# Editing a nanobody against archaeal elongation factor 1-beta

The starting design is a nanobody of 118 residues that lies against strands and loops of its target, elongation factor 1-beta from Archaea. Nothing here is measured in a lab: every structure and every outcome is a computed prediction.

Starting design: QWQLVESGGGLVQAGGSLRLSCTASGFISDFFIVGWYRQTAGNEREWVAFITRGGRIDYADSVKGRFTISRDNAKNTVYLQMNSLKPEDTAVYYCATLISRNSDDVSWGQGTPVTVSS

Target, possibly one domain of the protein: MEEMMMGKVLMTVKVFPVSTEVSLDQLLEKIKGSLPDGAELHSSEKVPIAFGLSALRVNVLVPEEEKAATQVEKAITSIEDVSEIEVEMVRRT

Predicted complex (target, then binder):
Amino acid sequence: MEEMMMGKVLMTVKVFPVSTEVSLDQLLEKIKGSLPDGAELHSSEKVPIAFGLSALRVNVLVPEEEKAATQVEKAITSIEDVSEIEVEMVRRT
Amino acid sequence: QWQLVESGGGLVQAGGSLRLSCTASGFISDFFIVGWYRQTAGNEREWVAFITRGGRIDYADSVKGRFTISRDNAKNTVYLQMNSLKPEDTAVYYCATLISRNSDDVSWGQGTPVTVSS
């Protein structure tokens, strides 16, 4: 017997670009294109930080699977324009 | 609770050099971003240079090629070497830090005045 579970996990990730010259709109498109199967961009916002830098805060819906969040992290950190990320929240929806 | 103390400001002739220092009460290697702003009378503070925890450095266009930021983690100190100074570099220079990626709060020093005479 298997119950039908429609569980998703919402990841909130703050994505820091390598420089002030990175286009956040282009970075967002690269993030969207890098997501593994089953993950999807839910929403995003630009967050002023300091020193002329802004970060992208992205909300990503991922499957409720053991390695889904880690796969998203690896995908985003592999983007050339990304310096660091910070996972701010992971929660069931 | 974080303290930043600037030093090294003063009066210098155009074309001259100064080195500013900023010493922190905490470990600067843990600061997400540390760097310098400056403020002229009647204007908002503007960023000048920063260095991230990961070693990324950037400069405002107005100082690129003339100013160099560096840090010495053992001394908890960040430096701004200012060369080829111009009268328009006259300002109060502030050390500033964003301690954590999760914090939006910038911590400021009290400022060190720099005057570049023509």
């Amino acid at each position: 017997m298997e119950e039908m579970m429609m569980g998703k996990v919402l990841m909130t990730v703050k994505v820091f670009p390598v420089s002030t010259e990175v286009s956040l709109d282009q970075l967002l498109e690269k993030i969207k294109g890098s997501l593994p199967d089953g993950a999807e961009l839910h929403s995003s916002e630009k967050v002023p930080i300091a020193f002329g830098l802004s970060a992208l805060r992205v909300n990503v819906l991922v499957p409720e699977e053991e390695k889904a969040a880690t796969q998203v992290e690896k995908a985003i950190t592999s983007i050339e324009d990304v310096s660091e990320i910070e996972v701010e929240m992971v929660r069931r929806t | 609770q974080w303290q930043l103390v600037e030093s090294g400001g003063g009066l210098v002739q155009a074309g001259g050099s100064l080195r500013l220092s900023c010493t922190a009460s905490g470990f600067i290697s843990d600061f997400f971003i540390v760097g310098w702003y400056r403020q002229t009378a009647g204007n908002e503070r503007e960023w000048v240079a920063f260095i991230t925890r990961g070693g990324r450095i950037d400069y405002a266009d107005s100082v690129k090629g003339r100013f160099t930021i560096s840090r010495d983690n053992a001394k908890n100190t960040v430096y701004l070497q200012m060369n080829s100074l111009k009268p328009e570099d006259t300002a109060v220079y502030y050390c500033a830090t964003l301690i954590s990626r999760n914090s939006d709060d910038v911590s400021w020093g009290q400022g060190t005045p720099v005057t570049v005479s023509s």

Residues are numbered sequentially along each chain, without an antibody numbering scheme. Binder residues I33, Y37, W47, F50 and A96 gather around the target's F51, which sits in a loop. In the binder's CDR2, R53 pairs with target E84, R56 rests on target V18, and D58 hydrogen-bonds to target T20. Binder F32 in CDR1 covers target F16 and E84, while R101 in CDR3 forms salt bridges with target E84 and E86.

## Around target F51 and along CDR2

What happens with A96->V, which enlarges a CDR3 side chain beside the target's F51?

Result: The variant ranks about the same as the start, and A96 stays. Valine touches the target's ring just as alanine does. Elsewhere, binder R101 and N102 lose hydrogen bonds to target K14 and E86, and binder D61 is no longer near the like charge of target E21. These changes may offset one another.

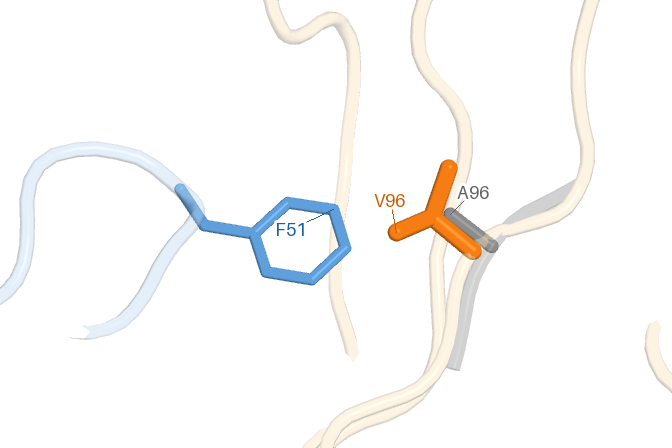
A96->V beside target F51, with the old side chain in gray, the new one in orange and the target in blue. Each close-up shows one of several predicted models, with close polar atoms joined by dashes; the description keeps to bonds found in a majority of the models.

How does the design respond to F50->W in CDR2?

Result: It ranks lower. The original phenylalanine lies against target F51 and L53, but the variant cannot be placed reliably on the target, so its contacts are unknown. The larger ring may not fit the available space.

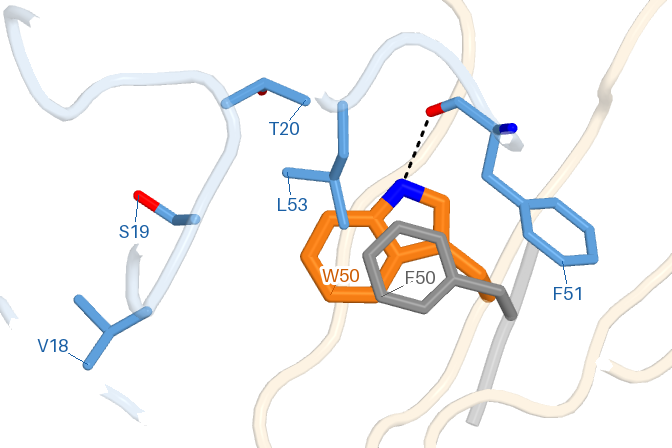
F50->W, with target V18, S19, T20, F51 and L53.

What do G54->S and R56->K do together in CDR2?

Result: Computed binding hardly moves, and neither edit is kept. Lysine rests on target V18 as arginine does, while position 54 trades a glancing contact with target E84 for one with S83. Binder N102 loses its hydrogen bond to target E86 without an evident cost.

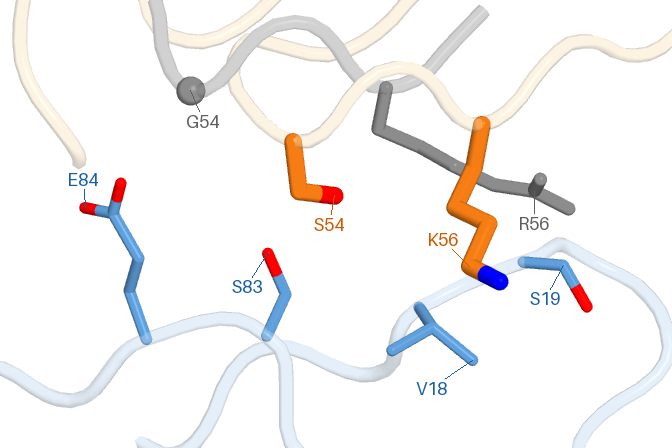
R56->K and G54->S near target V18, S19, S83 and E84.

Where does the combination of F50->Y and D58->P in CDR2 with V106->L in CDR3 rank?

Result: This is a poorer predicted binder than the start, and its placement is too uncertain to read. Proline cannot make the side-chain hydrogen bond that binder D58 offers target T20, and tyrosine adds a hydroxyl to a ring with hydrophobic partners. Either could matter, but the three edits cannot be separated.

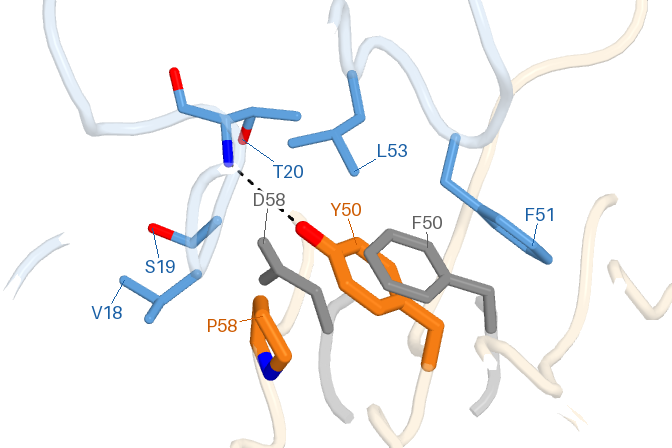
F50->Y and D58->P, with target V18, T20, F51 and L53.

What comes of R56->N, which puts a short, neutral amide in place of a long, charged CDR2 side chain?

Result: Predicted affinity rises sharply, and this becomes the best design so far. Asparagine keeps the contact with target V18 and adds a hydrogen bond to target S83, although binder F50 loses touch with target L53. The amide seems to have the right reach to link a loop residue and a strand residue, which neither arginine nor lysine does here.

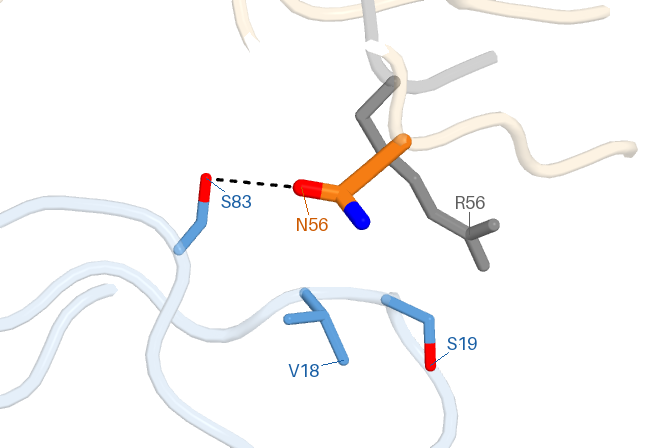
R56->N among target V18, S19 and S83.

## The target's acidic strand

With N56 in place, what is the effect of N56->I, R101->P and V106->L?

Result: Together they are predicted to weaken binding. Isoleucine still meets target V18 but has no polar group for S83. Proline keeps the backbone hydrogen bond to target K14 and the packing against F16 and E86, while giving up arginine's salt bridges and its bond to the I85 backbone. Leucine reaches target A50 and F51 as binder A96 loses contact with F51. With so much changing, no single edit can take the blame.

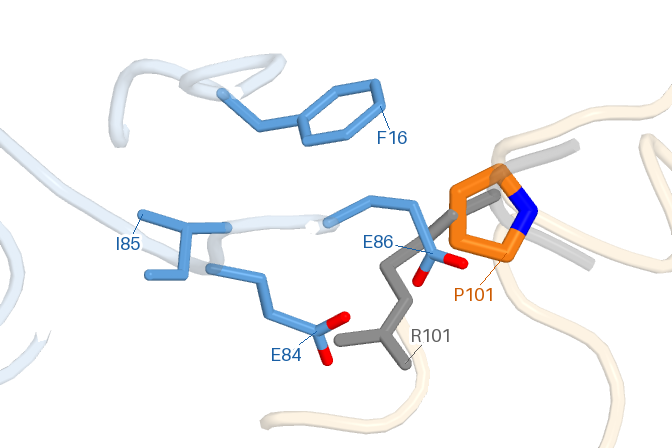
R101->P against target F16, E84, I85 and E86.

And what about R101->Y alone in CDR3?

Result: Computed binding goes down. Tyrosine lies against target F16, E84 and E86 and retains the backbone bond to K14, and binder F50 regains target L53. The salt bridges and the bond to the target's I85 backbone disappear. One reading is that a bulky ring gives up arginine's polar contacts without bringing any compensating benefit to the loop.

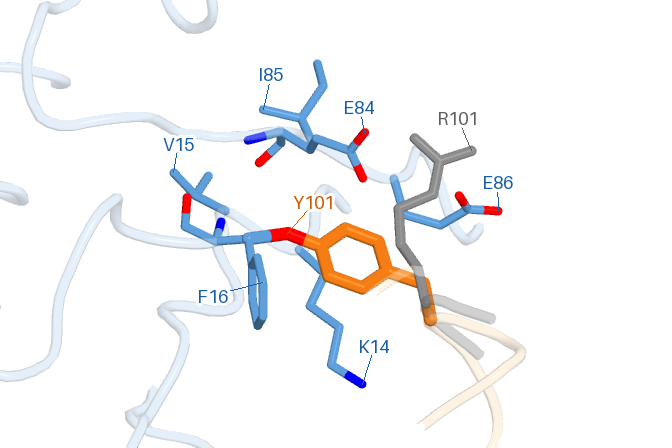
R101->Y, with target K14, F16, E84, I85 and E86.

How does one edit in each CDR, D30->S, G54->R and D105->E, affect the ranking?

Result: The variant ranks higher, and all three edits join N56 in the best design so far. Positions 30 and 105 have no lasting contact with the target before or after. At 54, where glycine has none either, arginine hydrogen-bonds to the backbone of target S83 and lies along E84. That makes R54 the likeliest contributor, though the variant does not isolate it, and a less negative binder may also suit this acidic surface.

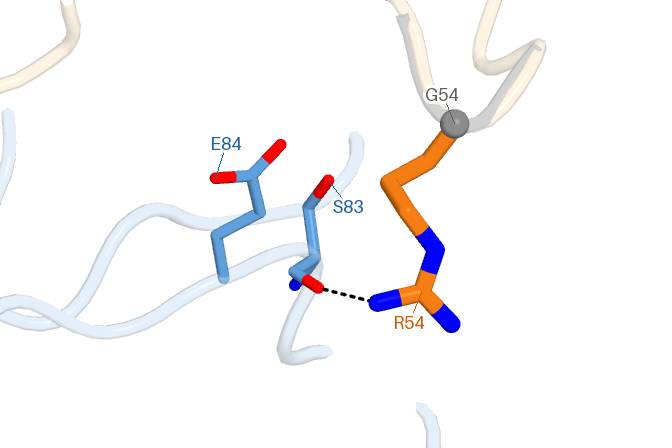
G54->R beside target S83 and E84.

## The loop around target T20

Binder D58 sits near the like charge of target E21 and also bonds to T20. What does D58->H do?

Result: Predicted affinity falls steeply. Aspartate nestles against target T20 and hydrogen-bonds to both its backbone and its side chain. Histidine instead bonds to the backbone of target V18 and leans on S19, while binder W47 loses target G52 and binder N56 loses V18. The hold on T20 appears to be worth much more than relief from the nearby charge.

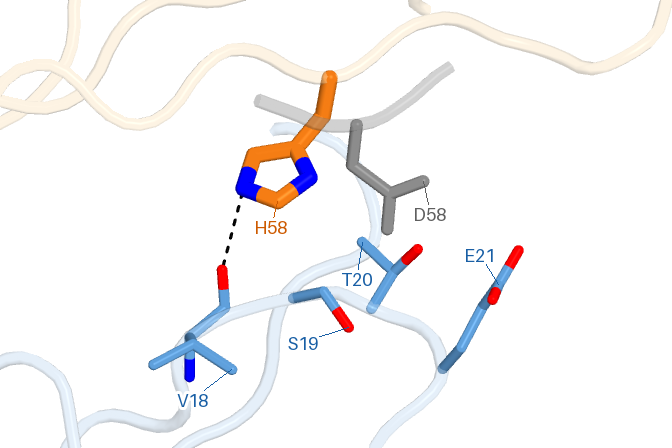
D58->H along target V18, S19, T20 and E21.

## The base of CDR3

What follows from placing a charge near the start of CDR3 with T97->E?

Result: The variant ranks below the best design so far. Threonine only grazes target F51, glutamate makes no consistent contact, and binder R101 gains a backbone bond to target K14. These contacts do not explain the drop.

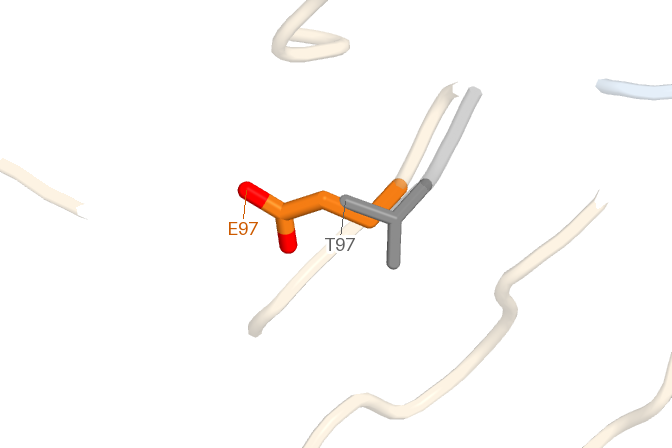
T97->E, with no target residue near enough to draw.

One residue along, what does removing a side chain with L98->G do?

Result: It gives a far poorer predicted binder. Both residues merely brush target I49, yet the nanobody shifts on the target. Binder W47 loses target T20 and G52, binder F50 loses T20, and binder D104 picks up salt bridges with target K14 and R57. Leucine may support the shape of CDR3, which flexible glycine would loosen.

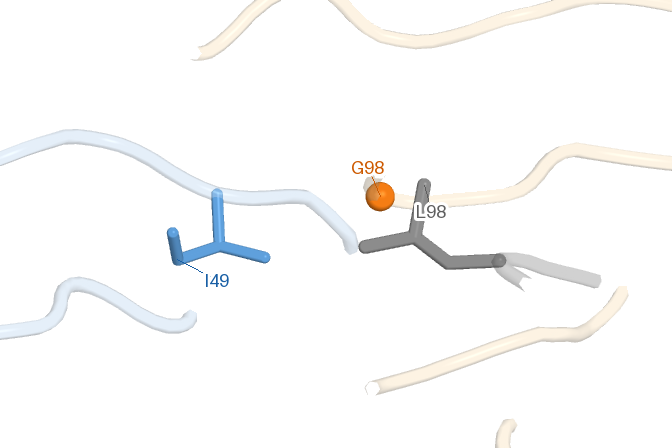
L98->G near target I49.

## Target S83 to E86

How do R54->N, N56->R and R101->I fare as a group?

Result: Computed binding goes down a long way. N54 hydrogen-bonds to both the backbone and the side chain of target S83 but leaves E84. R56 keeps target V18 and loses the bond to S83. I101 packs against target F16, I85 and E86 and makes a backbone bond to K14, without the salt bridges. Whichever loss matters most, the new bonds do not appear to cover it.

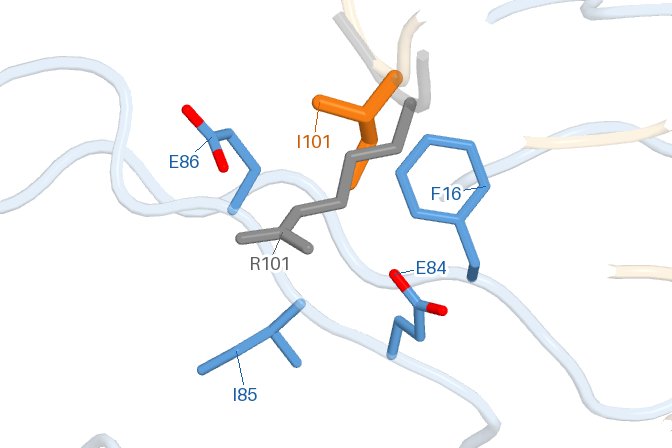
R101->I against target F16, E84, I85 and E86.

What does N56->I do by itself?

Result: The edit is predicted to weaken binding greatly. Isoleucine is similar in size to asparagine and still touches target V18, but the hydrogen bond to S83 is gone. Binder F50 and D58 also stop packing against target T20, while F50 gains target L53 and binder R101 a backbone bond to target K14. This supports the inference that position 56 needs the polar link to S83 as well as the V18 contact.

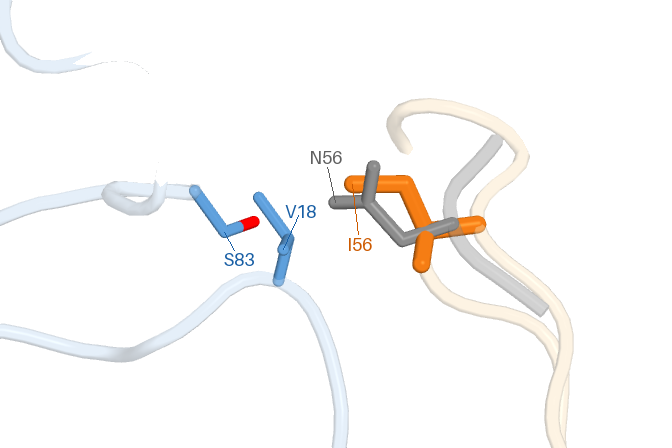
N56->I with target V18 and S83.

What happens when the CDR3 neighbours change together, R101->P and N102->S?

Result: Predicted affinity rises, and both edits enter the best design so far. Proline sits against target F16 and E86 and makes a backbone hydrogen bond to K14. The salt bridges and the bond to target I85 are lost, and serine only skims E86, where asparagine packs against it.

The contacts alone do not explain the gain. Proline restricts the backbone and may hold the loop in a useful shape, which tyrosine and isoleucine would not do in the same way, but S102 may share the credit. The earlier variant with P101 also carries N56->I, which could account for its lower rank.

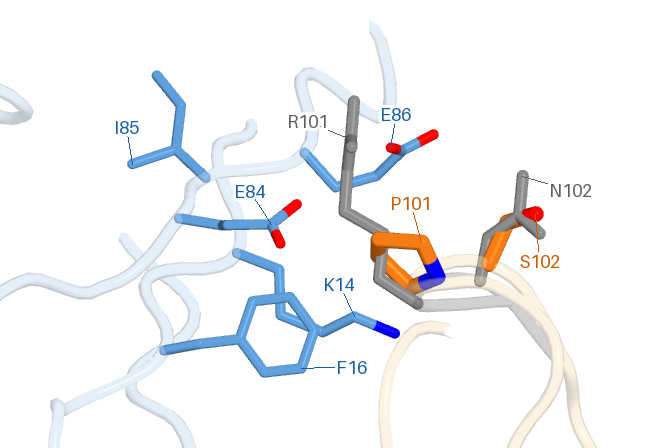
R101->P and N102->S, with target K14, F16, E84, I85 and E86.

## CDR2 and the rim of the interface

What is the outcome of T52->N in CDR2 combined with I99->E and V106->L in CDR3?

Result: The variant ranks far lower. L106 settles against target A50 and F51, and position 99 stays off the target. N52 makes only light contact with target V18 and S83, but its neighbours rearrange. Binder N56 loses its bond to S83, and R53 and R54 stop packing against target E84. R54 gains contacts with target V82 and S83, and binder F50 with target L53. A disturbed CDR2 is a plausible cause, though no edit is isolated.

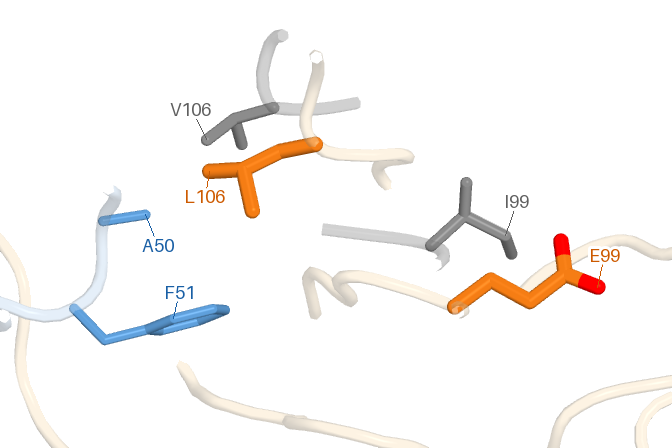
V106->L and I99->E, with target A50 and F51.

How does G35->S in CDR1 play out alongside R53->N and R54->K in CDR2?

Result: Computed binding drops heavily, and no dependable placement emerges. In the best design so far, R53 forms a salt bridge with target E84, R54 bonds to the backbone of target S83, and G35 lies at the edge of target F51. Asparagine cannot keep that salt bridge, lysine offers fewer hydrogen-bond donors, and serine might crowd F51. Any of these could contribute.

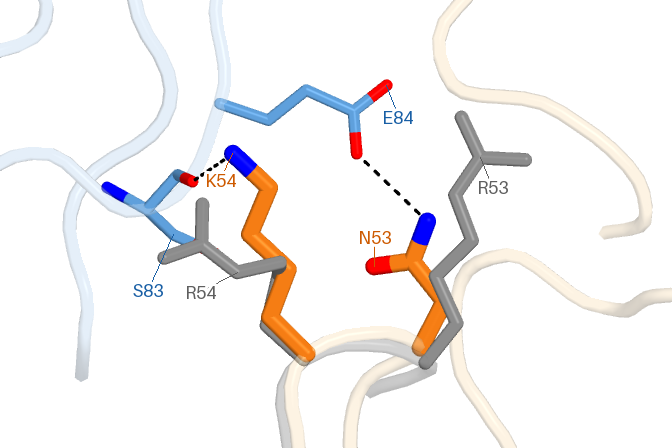
R54->K and R53->N beside target S83 and E84.

What do V34->I in CDR1 and I99->E in CDR3 do as a pair?

Result: Predicted affinity is essentially unchanged, and the pair is not kept. Either side chain at 34 scarcely reaches target F51, and neither residue at 99 engages the target.

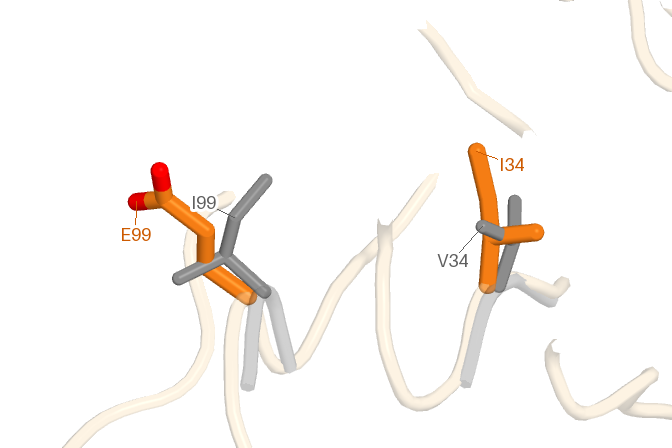
V34->I and I99->E, with no target residue close enough to show.

And if V34->I is paired with V106->L?

Result: The variant ranks about level with the best design so far, which stays as it is. Position 34 remains marginal. Leucine packs against target A50 and F51, where valine only brushes A50, but binder A96 loses F51, so one contact may simply replace another. Since I99->E and V106->L each appear in a neutral pair, T52->N becomes the main suspect in their earlier combination.

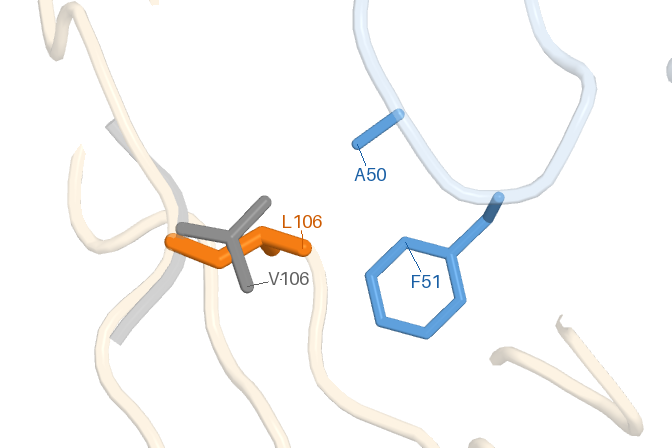
V106->L next to target A50 and F51.

What does removing a hydroxyl in CDR3 with S103->A do?

Result: Computed binding holds steady, and S103 stays. Neither serine nor alanine makes a lasting contact with the target, so there is probably little to gain or lose.

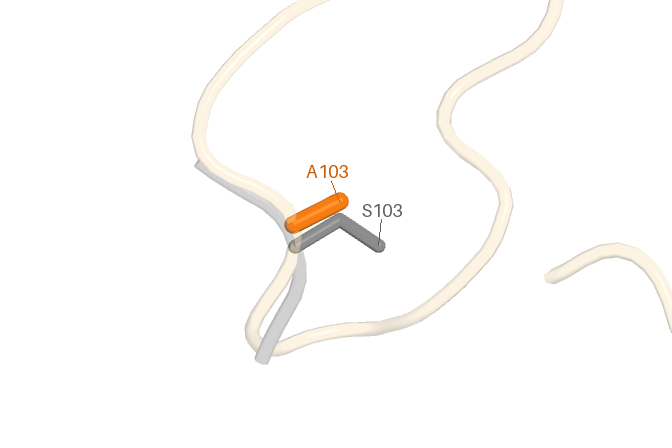
S103->A, with no target residue within drawing distance.

## The whole interface

The best design overall carries D30->S, G54->R, R56->N, R101->P, N102->S and D105->E. It ranks far higher than the start, and its interface is predicted with confidence.

Its sequence: QWQLVESGGGLVQAGGSLRLSCTASGFISSFFIVGWYRQTAGNEREWVAFITRRGNIDYADSVKGRFTISRDNAKNTVYLQMNSLKPEDTAVYYCATLISPSSDEVSWGQGTPVTVSS

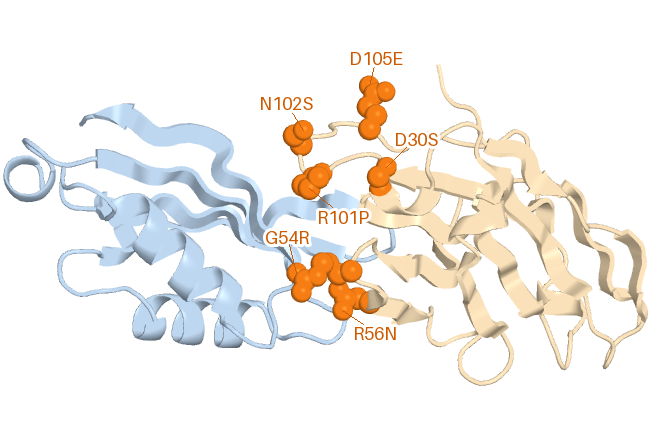
The whole complex, with the target in pale blue, the binder in pale orange and the side chains that differ from the start as orange spheres.

What, then, does this target want from a binder? The predictions favor a hydrophobic and aromatic cradle for target F51, built from binder I33, Y37, W47, F50 and A96, with Y37 also bonding to its backbone. Adding bulk at 96 or 106 brings no evident gain, and both variants that replace F50 rank lower.

In CDR2 they favor short polar side chains at two positions: asparagine at 56, linking target V18 and S83, and aspartate at 58, holding target T20. Single edits support both. Beside them, arginines at 53 and 54 engage target E84 and the S83 backbone, though that evidence comes from combined edits. In the framework, binder K64 pairs with target E21.

Over target F16, the predictions favor binder F32 and a proline at 101, together with serine at 102. Salt bridges from position 101 appear dispensable in that setting, despite the acidic strand.

The changes to avoid, by these predictions, are a long basic or purely hydrophobic side chain at 56, histidine at 58, tryptophan at 50, tyrosine at 101 and probably asparagine at 52. Glutamate at 97 and glycine at 98 are also disfavored, even though binder T97 and L98 hardly meet the target.